The target was a bacterial protein annotated as polyketide cyclase / dehydrase and lipid transport, possibly a single domain of it: MERLPYIDEHAITLDANRADTWSALLRVMCRDPHDATTVPVGFVLDEARAPARFALKGRHWFAVYRWVFELDELDGAARTRLRAATWAAFPGIHGKAYRALVIGTGAHRVAVRWTLKRVAARVHSRRTPVP

The starting antibody Fv, numbered sequentially along each chain, was: VH: QVQLVQSGAEVKKPGASVKVSCKASGYTTKYGIVHWVRQAPGQGLEWMGTIQVDSGKTNYAQKFQGRVSMTRDTSTSTVYMELSSLRYEDTAVYYCARVDGFNFPFFPFLPPEKEYYWGQGTLVTVSS VL: QSVLTQPASVSGSPGQSITISCTGTSSDVGYFYDVSWYQQHPGKAPKLMIYEDSKRPSGVSSRFSGSKSGNTASLTISGLQAEDEADYYCFSEGGSGKFVFGGGTKLTVL

A model of the two together, with the target as the first chain:
Amino acid sequence: MERLPYIDEHAITLDANRADTWSALLRVMCRDPHDATTVPVGFVLDEARAPARFALKGRHWFAVYRWVFELDELDGAARTRLRAATWAAFPGIHGKAYRALVIGTGAHRVAVRWTLKRVAARVHSRRTPVP
Amino acid sequence: QVQLVQSGAEVKKPGASVKVSCKASGYTTKYGIVHWVRQAPGQGLEWMGTIQVDSGKTNYAQKFQGRVSMTRDTSTSTVYMELSSLRYEDTAVYYCARVDGFNFPFFPFLPPEKEYYWGQGTLVTVSS
Amino acid sequence: QSVLTQPASVSGSPGQSITISCTGTSSDVGYFYDVSWYQQHPGKAPKLMIYEDSKRPSGVSSRFSGSKSGNTASLTISGLQAEDEADYYCFSEGGSGKFVFGGGTKLTVL
Repeated sequence: MERLPYIDEHAITLDANRADTWSALLRVMCRDPHDATTVPVGFVLDEARAPARFALKGRHWFAVYRWVFELDELDGAARTRLRAATWAAFPGIHGKAYRALVIGTGAHRVAVRWTLKRVAARVHSRRTPVP
Repeated sequence: QVQLVQSGAEVKKPGASVKVSCKASGYTTKYGIVHWVRQAPGQGLEWMGTIQVDSGKTNYAQKFQGRVSMTRDTSTSTVYMELSSLRYEDTAVYYCARVDGFNFPFFPFLPPEKEYYWGQGTLVTVSS
Repeated sequence: QSVLTQPASVSGSPGQSITISCTGTSSDVGYFYDVSWYQQHPGKAPKLMIYEDSKRPSGVSSRFSGSKSGNTASLTISGLQAEDEADYYCFSEGGSGKFVFGGGTKLTVL
């Protein structure tokens, strides 16, 4: 599907550069963090442009969707804003019911924000703990 | 419930090869990753390598490069580890351990939780 | 070369808490991703107690907790019980996709 309706975008700011954030993102998203094609079941890789953009697409009986992660440099590249945006269509009566169950209840928002928190947890500083 | 069943104990002579199998029963995804781990008598755990069940892509510990081969048969849900040019110090219990992810088929935005399974172990004794 | 260093043994009394450390000493960048902890009783296969630094699989007691700070991971066992007496191994990935176990720690409950 060439164009999908916009759903939402969620973001988190991380105290790491884009390269470290990219590595953490793939460790959350990919079965093999060294192989960007090993995306989660239900997706196929659309684009992996390290360290800036990781785009997924997929479909099932209730929805056709894209999930796009973008990494913006902040504060002279010392920090990263990680954005996760969703586009989706929900065809037919079954699709409309699914939309209410997933988007309307906030379940999608929780899943995306949980994913961002998992990336944040993996961005842990390489700094030695203060003695 | 997933169970990993490994092939039985083997006795081999130095210089021979051994091939240990690890069959998954129950529901598993084709996207699992299998680690092979060994433990010599009275020693700690030693990582040997991994195989991705889907692609067959392998990643071996440096110590075993050139002597280990990991393969899989997706039609039987079985992975194999073959160790060649056996030495006395290769006497160990060999374990397979599987990491698998479960998704809800119709909510793929929820990241999979990993499930971990261990085989019962296969004793390989290298003796003349 | 990636090495995970654990104390050879630790001990504690029933009801107390103990902590087992796992320290990386390699020059490999980022090899402390997704630290796991395994419990092994004699003659048995290892059992996963902690994964992804601090998560517990279902069926694992909340007495077991994991943490990581810098290049040191810790397994803490509170409310020690006799059945906790076992060998404990940390396990992690190095930056090159190679995995390594720590040398193991024998826990004795006195």

All structures and effects below were computed from predicted interfaces rather than measured.

The first step replaced heavy tyrosine 31 with phenylalanine. This CDR-H1 tyrosine had packed against target Arg31 and Val41. The variant was predicted to bind like the starting design, which remained the parent. Phenylalanine kept both contacts and added a backbone hydrogen bond to target Arg31, suggesting that the hydroxyl was dispensable.

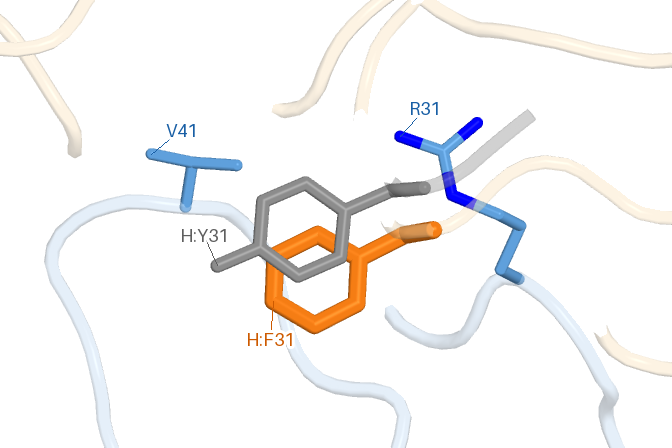
Heavy tyrosine 31 to phenylalanine beside target Arg31 and Val41, with the old side chain gray, the new one orange and target residues blue. Throughout, dashed lines are the polar contacts of just the one model drawn; only those that persist from model to model count as bonds in the text.

Step 2 changed light tyrosine 33 to phenylalanine and light aspartate 34 to glutamine. These CDR-L1 residues had respectively packed on target Arg27 and formed a salt bridge with target Arg122. Modeling suggested a loss of affinity, and the parent was kept. Light Phe33 only grazed target Arg122, while light Gln34 packed against it without a charge. Light Phe32 reached target Ser23, but light Glu52 also lost its bridge to Arg122. Weaker charge pairing was a plausible cause, although neither replacement was tested alone.

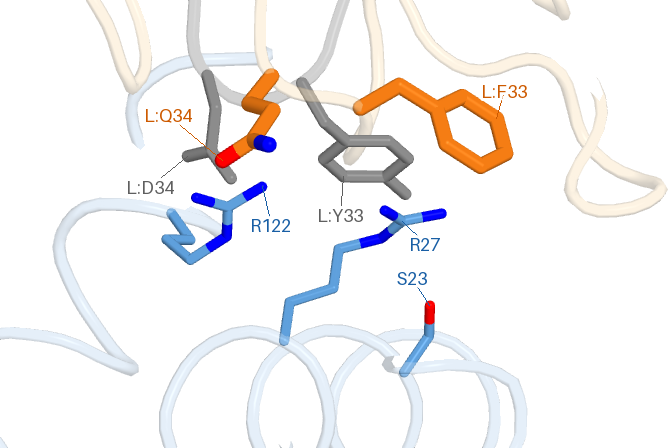
Light tyrosine 33 to phenylalanine and aspartate 34 to glutamine, with target Ser23, Arg27 and Arg122.

Step 3 changed heavy lysine 57 to asparagine, in CDR-H2, where the lysine had paired with target Asp35. Its predicted effect was a large reduction in binding, and it was discarded. The variant could not be placed on the target with confidence, leaving its contacts unknown. A short, neutral amide presumably could not stand in for the salt bridge.

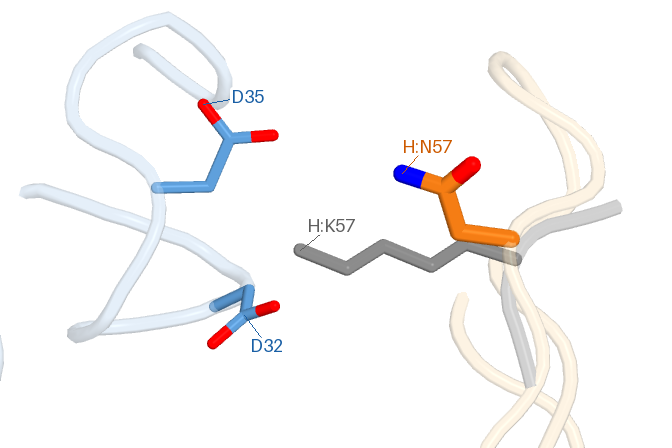
Heavy lysine 57 to asparagine, with target Asp32 and Asp35.

Step 4 changed light glutamate 93 to aspartate. The CDR-L3 glutamate had made a salt bridge to target Arg27 and a hydrogen bond to target His34. Binding was expected to be stronger, and the variant became the parent. Aspartate preserved both bonds and also packed against both partners. Heavy Tyr31 gained a backbone hydrogen bond to target Arg31, and heavy Leu110 met target Ala111. The shorter side chain may have allowed a closer fit with the same charge.

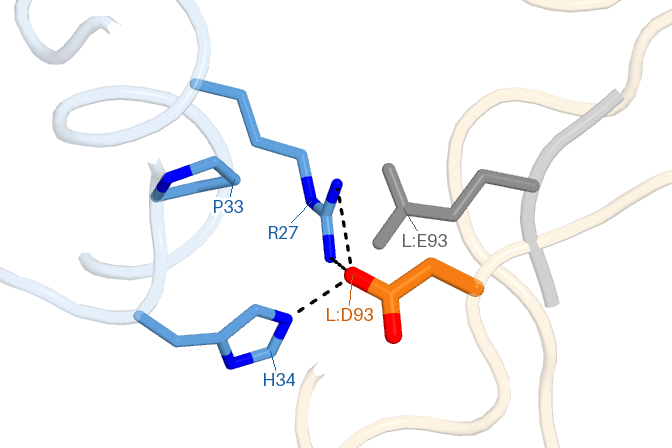
Light glutamate 93 to aspartate, with target Arg27, Pro33 and His34.

Step 5 changed light tyrosine 31 to valine, at a CDR-L1 position that had only brushed target Asp20, Arg126 and Arg127. Variant and parent were predicted to bind about equally, so the parent stayed. Valine made no persistent contact, and heavy Leu110 lost its packing on target Trp114. The tyrosine's glancing contacts apparently contributed little.

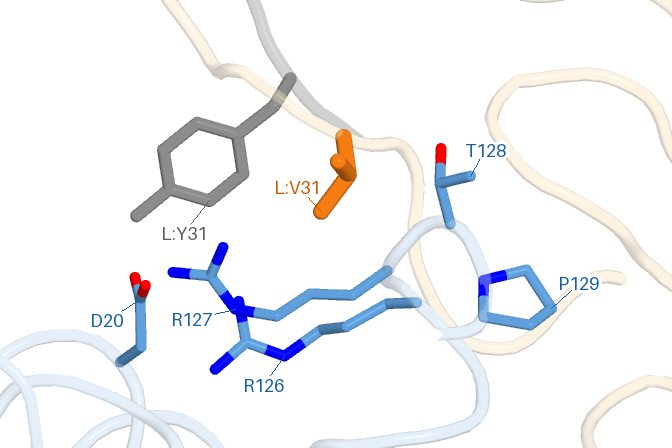
Light tyrosine 31 to valine, with target Asp20, Arg126 and Arg127.

Step 6 changed light serine 26 to leucine. This CDR-L1 serine had no stable contact with the target. The variant was modeled as binding much like the parent and was not adopted. Leucine was equally unengaged, so its added hydrophobic surface probably had nothing to bury against.

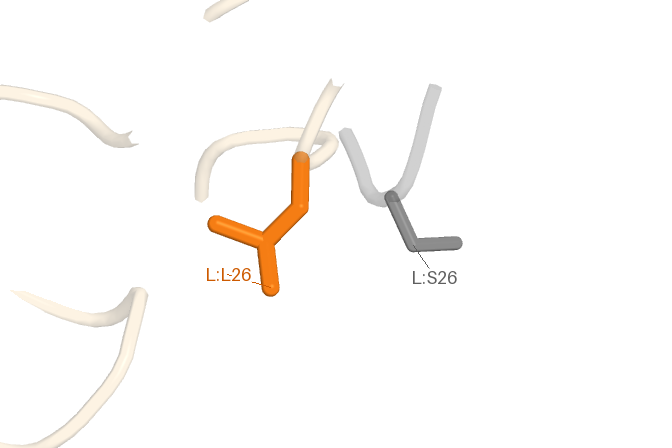
Light serine 26 to leucine, with the old binder laid onto the new pose and no target residue near enough to draw.

Step 7 changed heavy leucine 110 to asparagine and heavy glutamate 113 to aspartate, both in CDR-H3. The leucine had packed on target Ala111 and Trp114, and the glutamate had paired with target Arg118. Modeling indicated a large loss of affinity, and the parent was retained. Heavy Asn110 scarcely reached Trp114, heavy Asp113 made no lasting contact, and the pose shifted. Heavy Ile33 met target Asp32, but heavy Phe106 lost its packing on target Phe62 and its backbone hydrogen bonds to target His60 and Tyr98. The polar residue, the shortened acid or both may have unseated the loop.

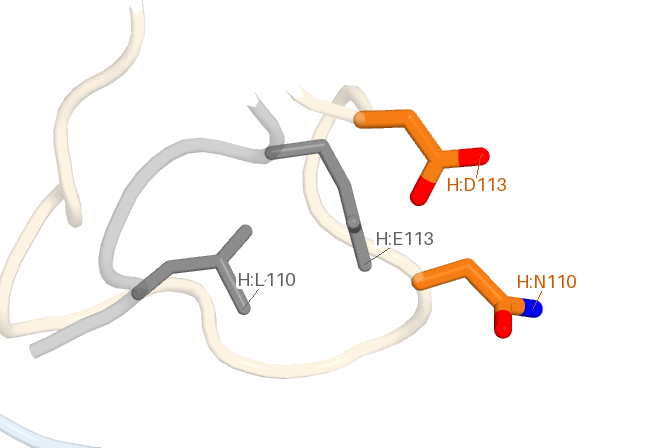
Heavy leucine 110 to asparagine and glutamate 113 to aspartate, with the old binder laid onto the new pose and no target residue within drawing range.

Step 8 combined light tyrosine 31 to valine with light phenylalanine 32 to tyrosine. The former had skimmed target Asp20, Arg126 and Arg127, and the latter had no regular partner. Binding was expected to be neither stronger nor weaker, and the parent stood. Light Val31 was again unengaged, while light Tyr32 packed on target Arg126. Packing was lost between heavy Leu110 and target Trp114, and between light Asp93 and target Arg27, perhaps offsetting the new contact.

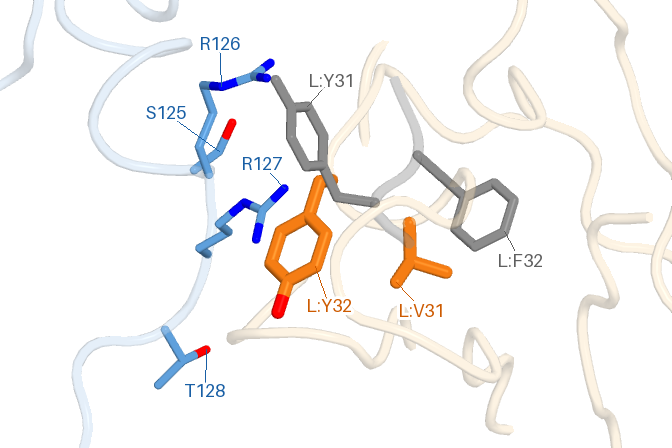
Light tyrosine 31 to valine and phenylalanine 32 to tyrosine near target Ser125, Arg126 and Arg127, with the old binder laid onto the new pose.

Step 9 changed heavy phenylalanine 109 to histidine. This CDR-H3 ring had sat among target Phe43, Tyr65, Trp67, Thr86 and His108. Against the parent, the variant was predicted to bind more weakly and was set aside. Histidine kept these partners except Thr86, while heavy Phe106 lost packing on target His60 and heavy Leu110 on target Ala111. A smaller, more polar ring probably suited this largely aromatic pocket less well.

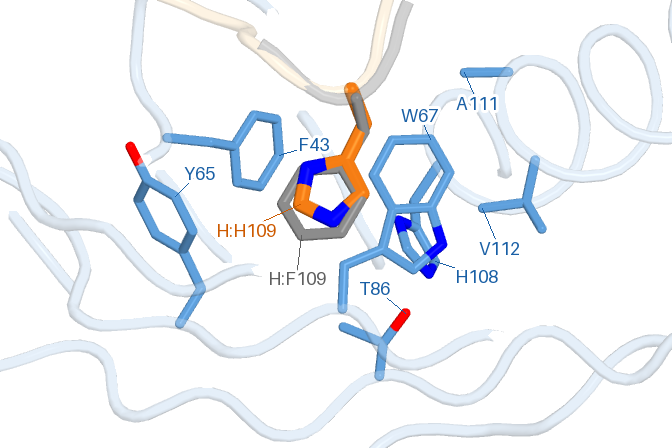
Heavy phenylalanine 109 to histidine, with target Phe43, Tyr65, Trp67, Thr86 and His108.

Step 10 changed heavy aspartate 54 to histidine and heavy proline 112 to phenylalanine. The CDR-H2 aspartate had formed a salt bridge with target Arg31, and the CDR-H3 proline a backbone hydrogen bond with target Arg118. The variant was predicted to bind more tightly and became the parent, carrying both replacements. Heavy His54 made no consistent contact, whereas heavy Phe112 kept the backbone bond and packed on target Pro40. Heavy Leu110 lost packing on target Ala111, as did light Asp93 on target Arg27. New nonpolar contact may have outweighed the lost salt bridge, but neither replacement could be credited individually.

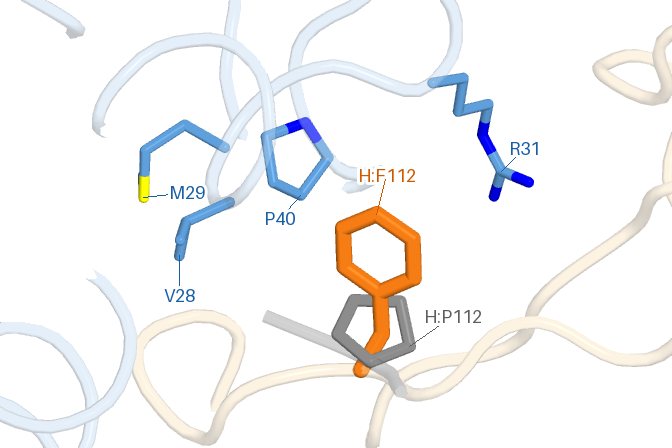
Heavy proline 112 to phenylalanine, with target Val28, Met29, Arg31 and Pro40.

Step 11 changed heavy tyrosine 31 to arginine and heavy phenylalanine 112 back to proline. The tyrosine had rested on target Arg31 and Val41, while the phenylalanine had touched target Pro40 and bonded through its backbone to target Arg118. In the model, affinity was retained, and the parent was unchanged. The new arginine packed on Val41 and made a backbone hydrogen bond to target Arg31, and the proline kept the phenylalanine's contacts. Heavy Pro111 moved from target Trp114 and Arg118 to Met29 and Trp67, and heavy Leu110 regained target Ala111. Phenylalanine at heavy 112 thus appeared nonessential, unless the arginine compensated.

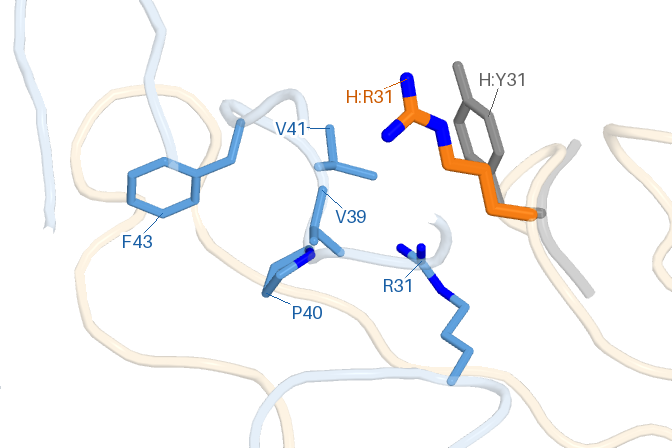
Heavy tyrosine 31 to arginine, with target Arg31, Pro40 and Val41.

Step 12 revisited heavy tyrosine 31 to phenylalanine, with the tyrosine still lying against target Arg31 and Val41. The replacement left predicted binding essentially as it was and was not carried forward. Phenylalanine packed on the same residues, again implying little role for the hydroxyl.

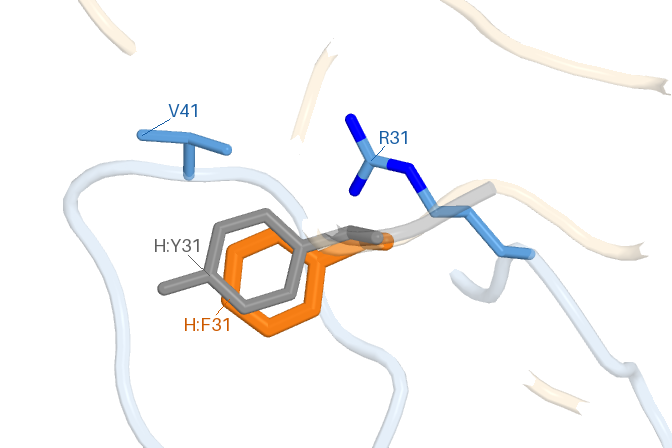
Heavy tyrosine 31 to phenylalanine, with target Arg31 and Val41.

Step 13 changed heavy glycine 101 to phenylalanine. The CDR-H3 glycine had made a backbone hydrogen bond to target Arg31. Stronger binding was expected, and this variant became the parent. The ring packed on Arg31 in place of that bond. Heavy Asn103, Pro105 and Phe112 gained packing on target Pro40, Val41 and Cys30, respectively, while heavy Pro108 lost it on target His60 and light Glu52 on target Arg122. The added bulk probably filled space beside the arginine and settled CDR-H3 against this target loop.

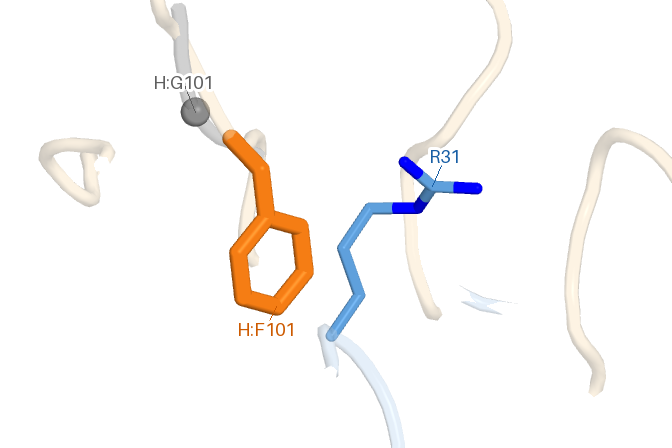
Heavy glycine 101 to phenylalanine, with target Arg31.

Step 14 changed heavy phenylalanine 101 to leucine and heavy leucine 110 to glutamine. The phenylalanine had packed on target Arg31, and the leucine by then only grazed target Ala111 and Trp114. Relative to the parent, predicted binding was weaker, and the variant was dropped. Heavy Leu101 packed on target Arg31 and Pro40, and heavy Gln110 lightly touched target Ala111 and Thr115. Heavy Asp100 gained a salt bridge to target Arg31, and heavy Phe106 and Phe107 packed on target Tyr98. However, heavy Ile33 left target Asp32, and heavy Asn103 left target Pro40 and Val41. These mixed changes did not clearly explain the decline or assign it to either replacement.

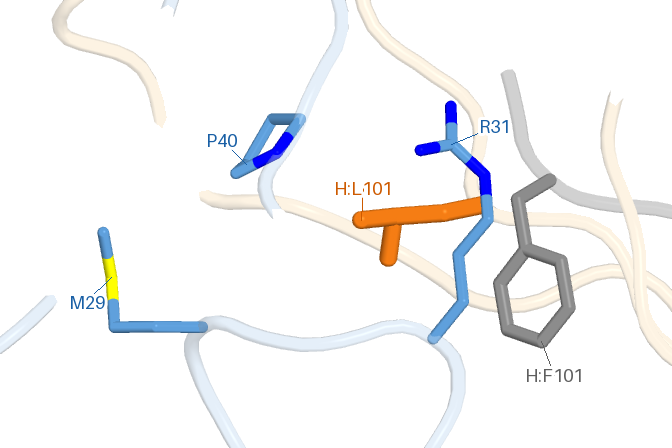
Heavy phenylalanine 101 to leucine, with target Met29, Arg31 and Pro40.

Step 15 returned to light tyrosine 31 to valine, with the tyrosine now packed on target Arg126. The variant was predicted to bind about as well as the parent, which was kept. Valine made no sustained contact, while light Gly70 gained a main-chain hydrogen bond with target Arg127. The position again seemed to matter little.

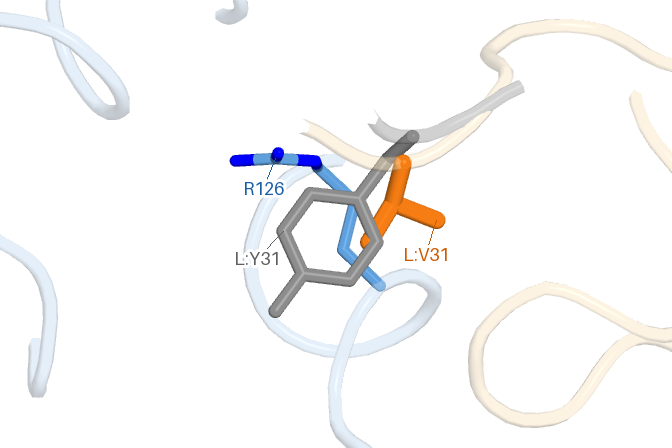
Light tyrosine 31 to valine, with target Arg126.

The best design came from step 13 and carried light Asp93 with heavy His54, Phe101 and Phe112. It had a confidently modeled interface and was predicted to bind far better than the start. Its sequence was: VH: QVQLVQSGAEVKKPGASVKVSCKASGYTTKYGIVHWVRQAPGQGLEWMGTIQVHSGKTNYAQKFQGRVSMTRDTSTSTVYMELSSLRYEDTAVYYCARVDFFNFPFFPFLPFEKEYYWGQGTLVTVSS VL: QSVLTQPASVSGSPGQSITISCTGTSSDVGYFYDVSWYQQHPGKAPKLMIYEDSKRPSGVSSRFSGSKSGNTASLTISGLQAEDEADYYCFSDGGSGKFVFGGGTKLTVL

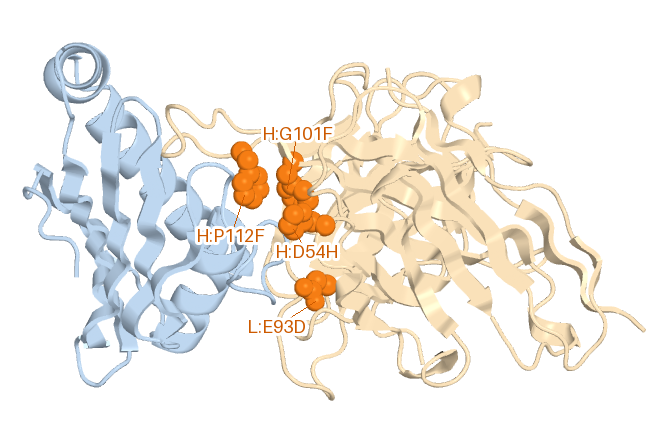
The final complex, with the target pale blue, the binder pale orange and side chains differing from the start as orange spheres.

Overall, the predictions favored a hydrophobic CDR-H3 flanked by complementary charges. Heavy residues 106 to 109 covered the target surface around Phe43, His60, Tyr65, Trp67 and His108, with phenylalanine preferred to histidine at heavy 109. Phenylalanine was also favored over glycine at heavy 101, against target Arg31. The preferred charges were heavy Lys57 opposite target Asp35, the short acid light Asp93 at target Arg27 and His34, and light Asp34 and Glu52 at target Arg122. Heavy 31 and light 26 and 31 tolerated the replacements tried without predicted gain. The models argued against neutralizing heavy 57 and, less certainly because these came in paired replacements, against neutralizing light 34, shortening heavy Glu113 or making heavy 110 polar.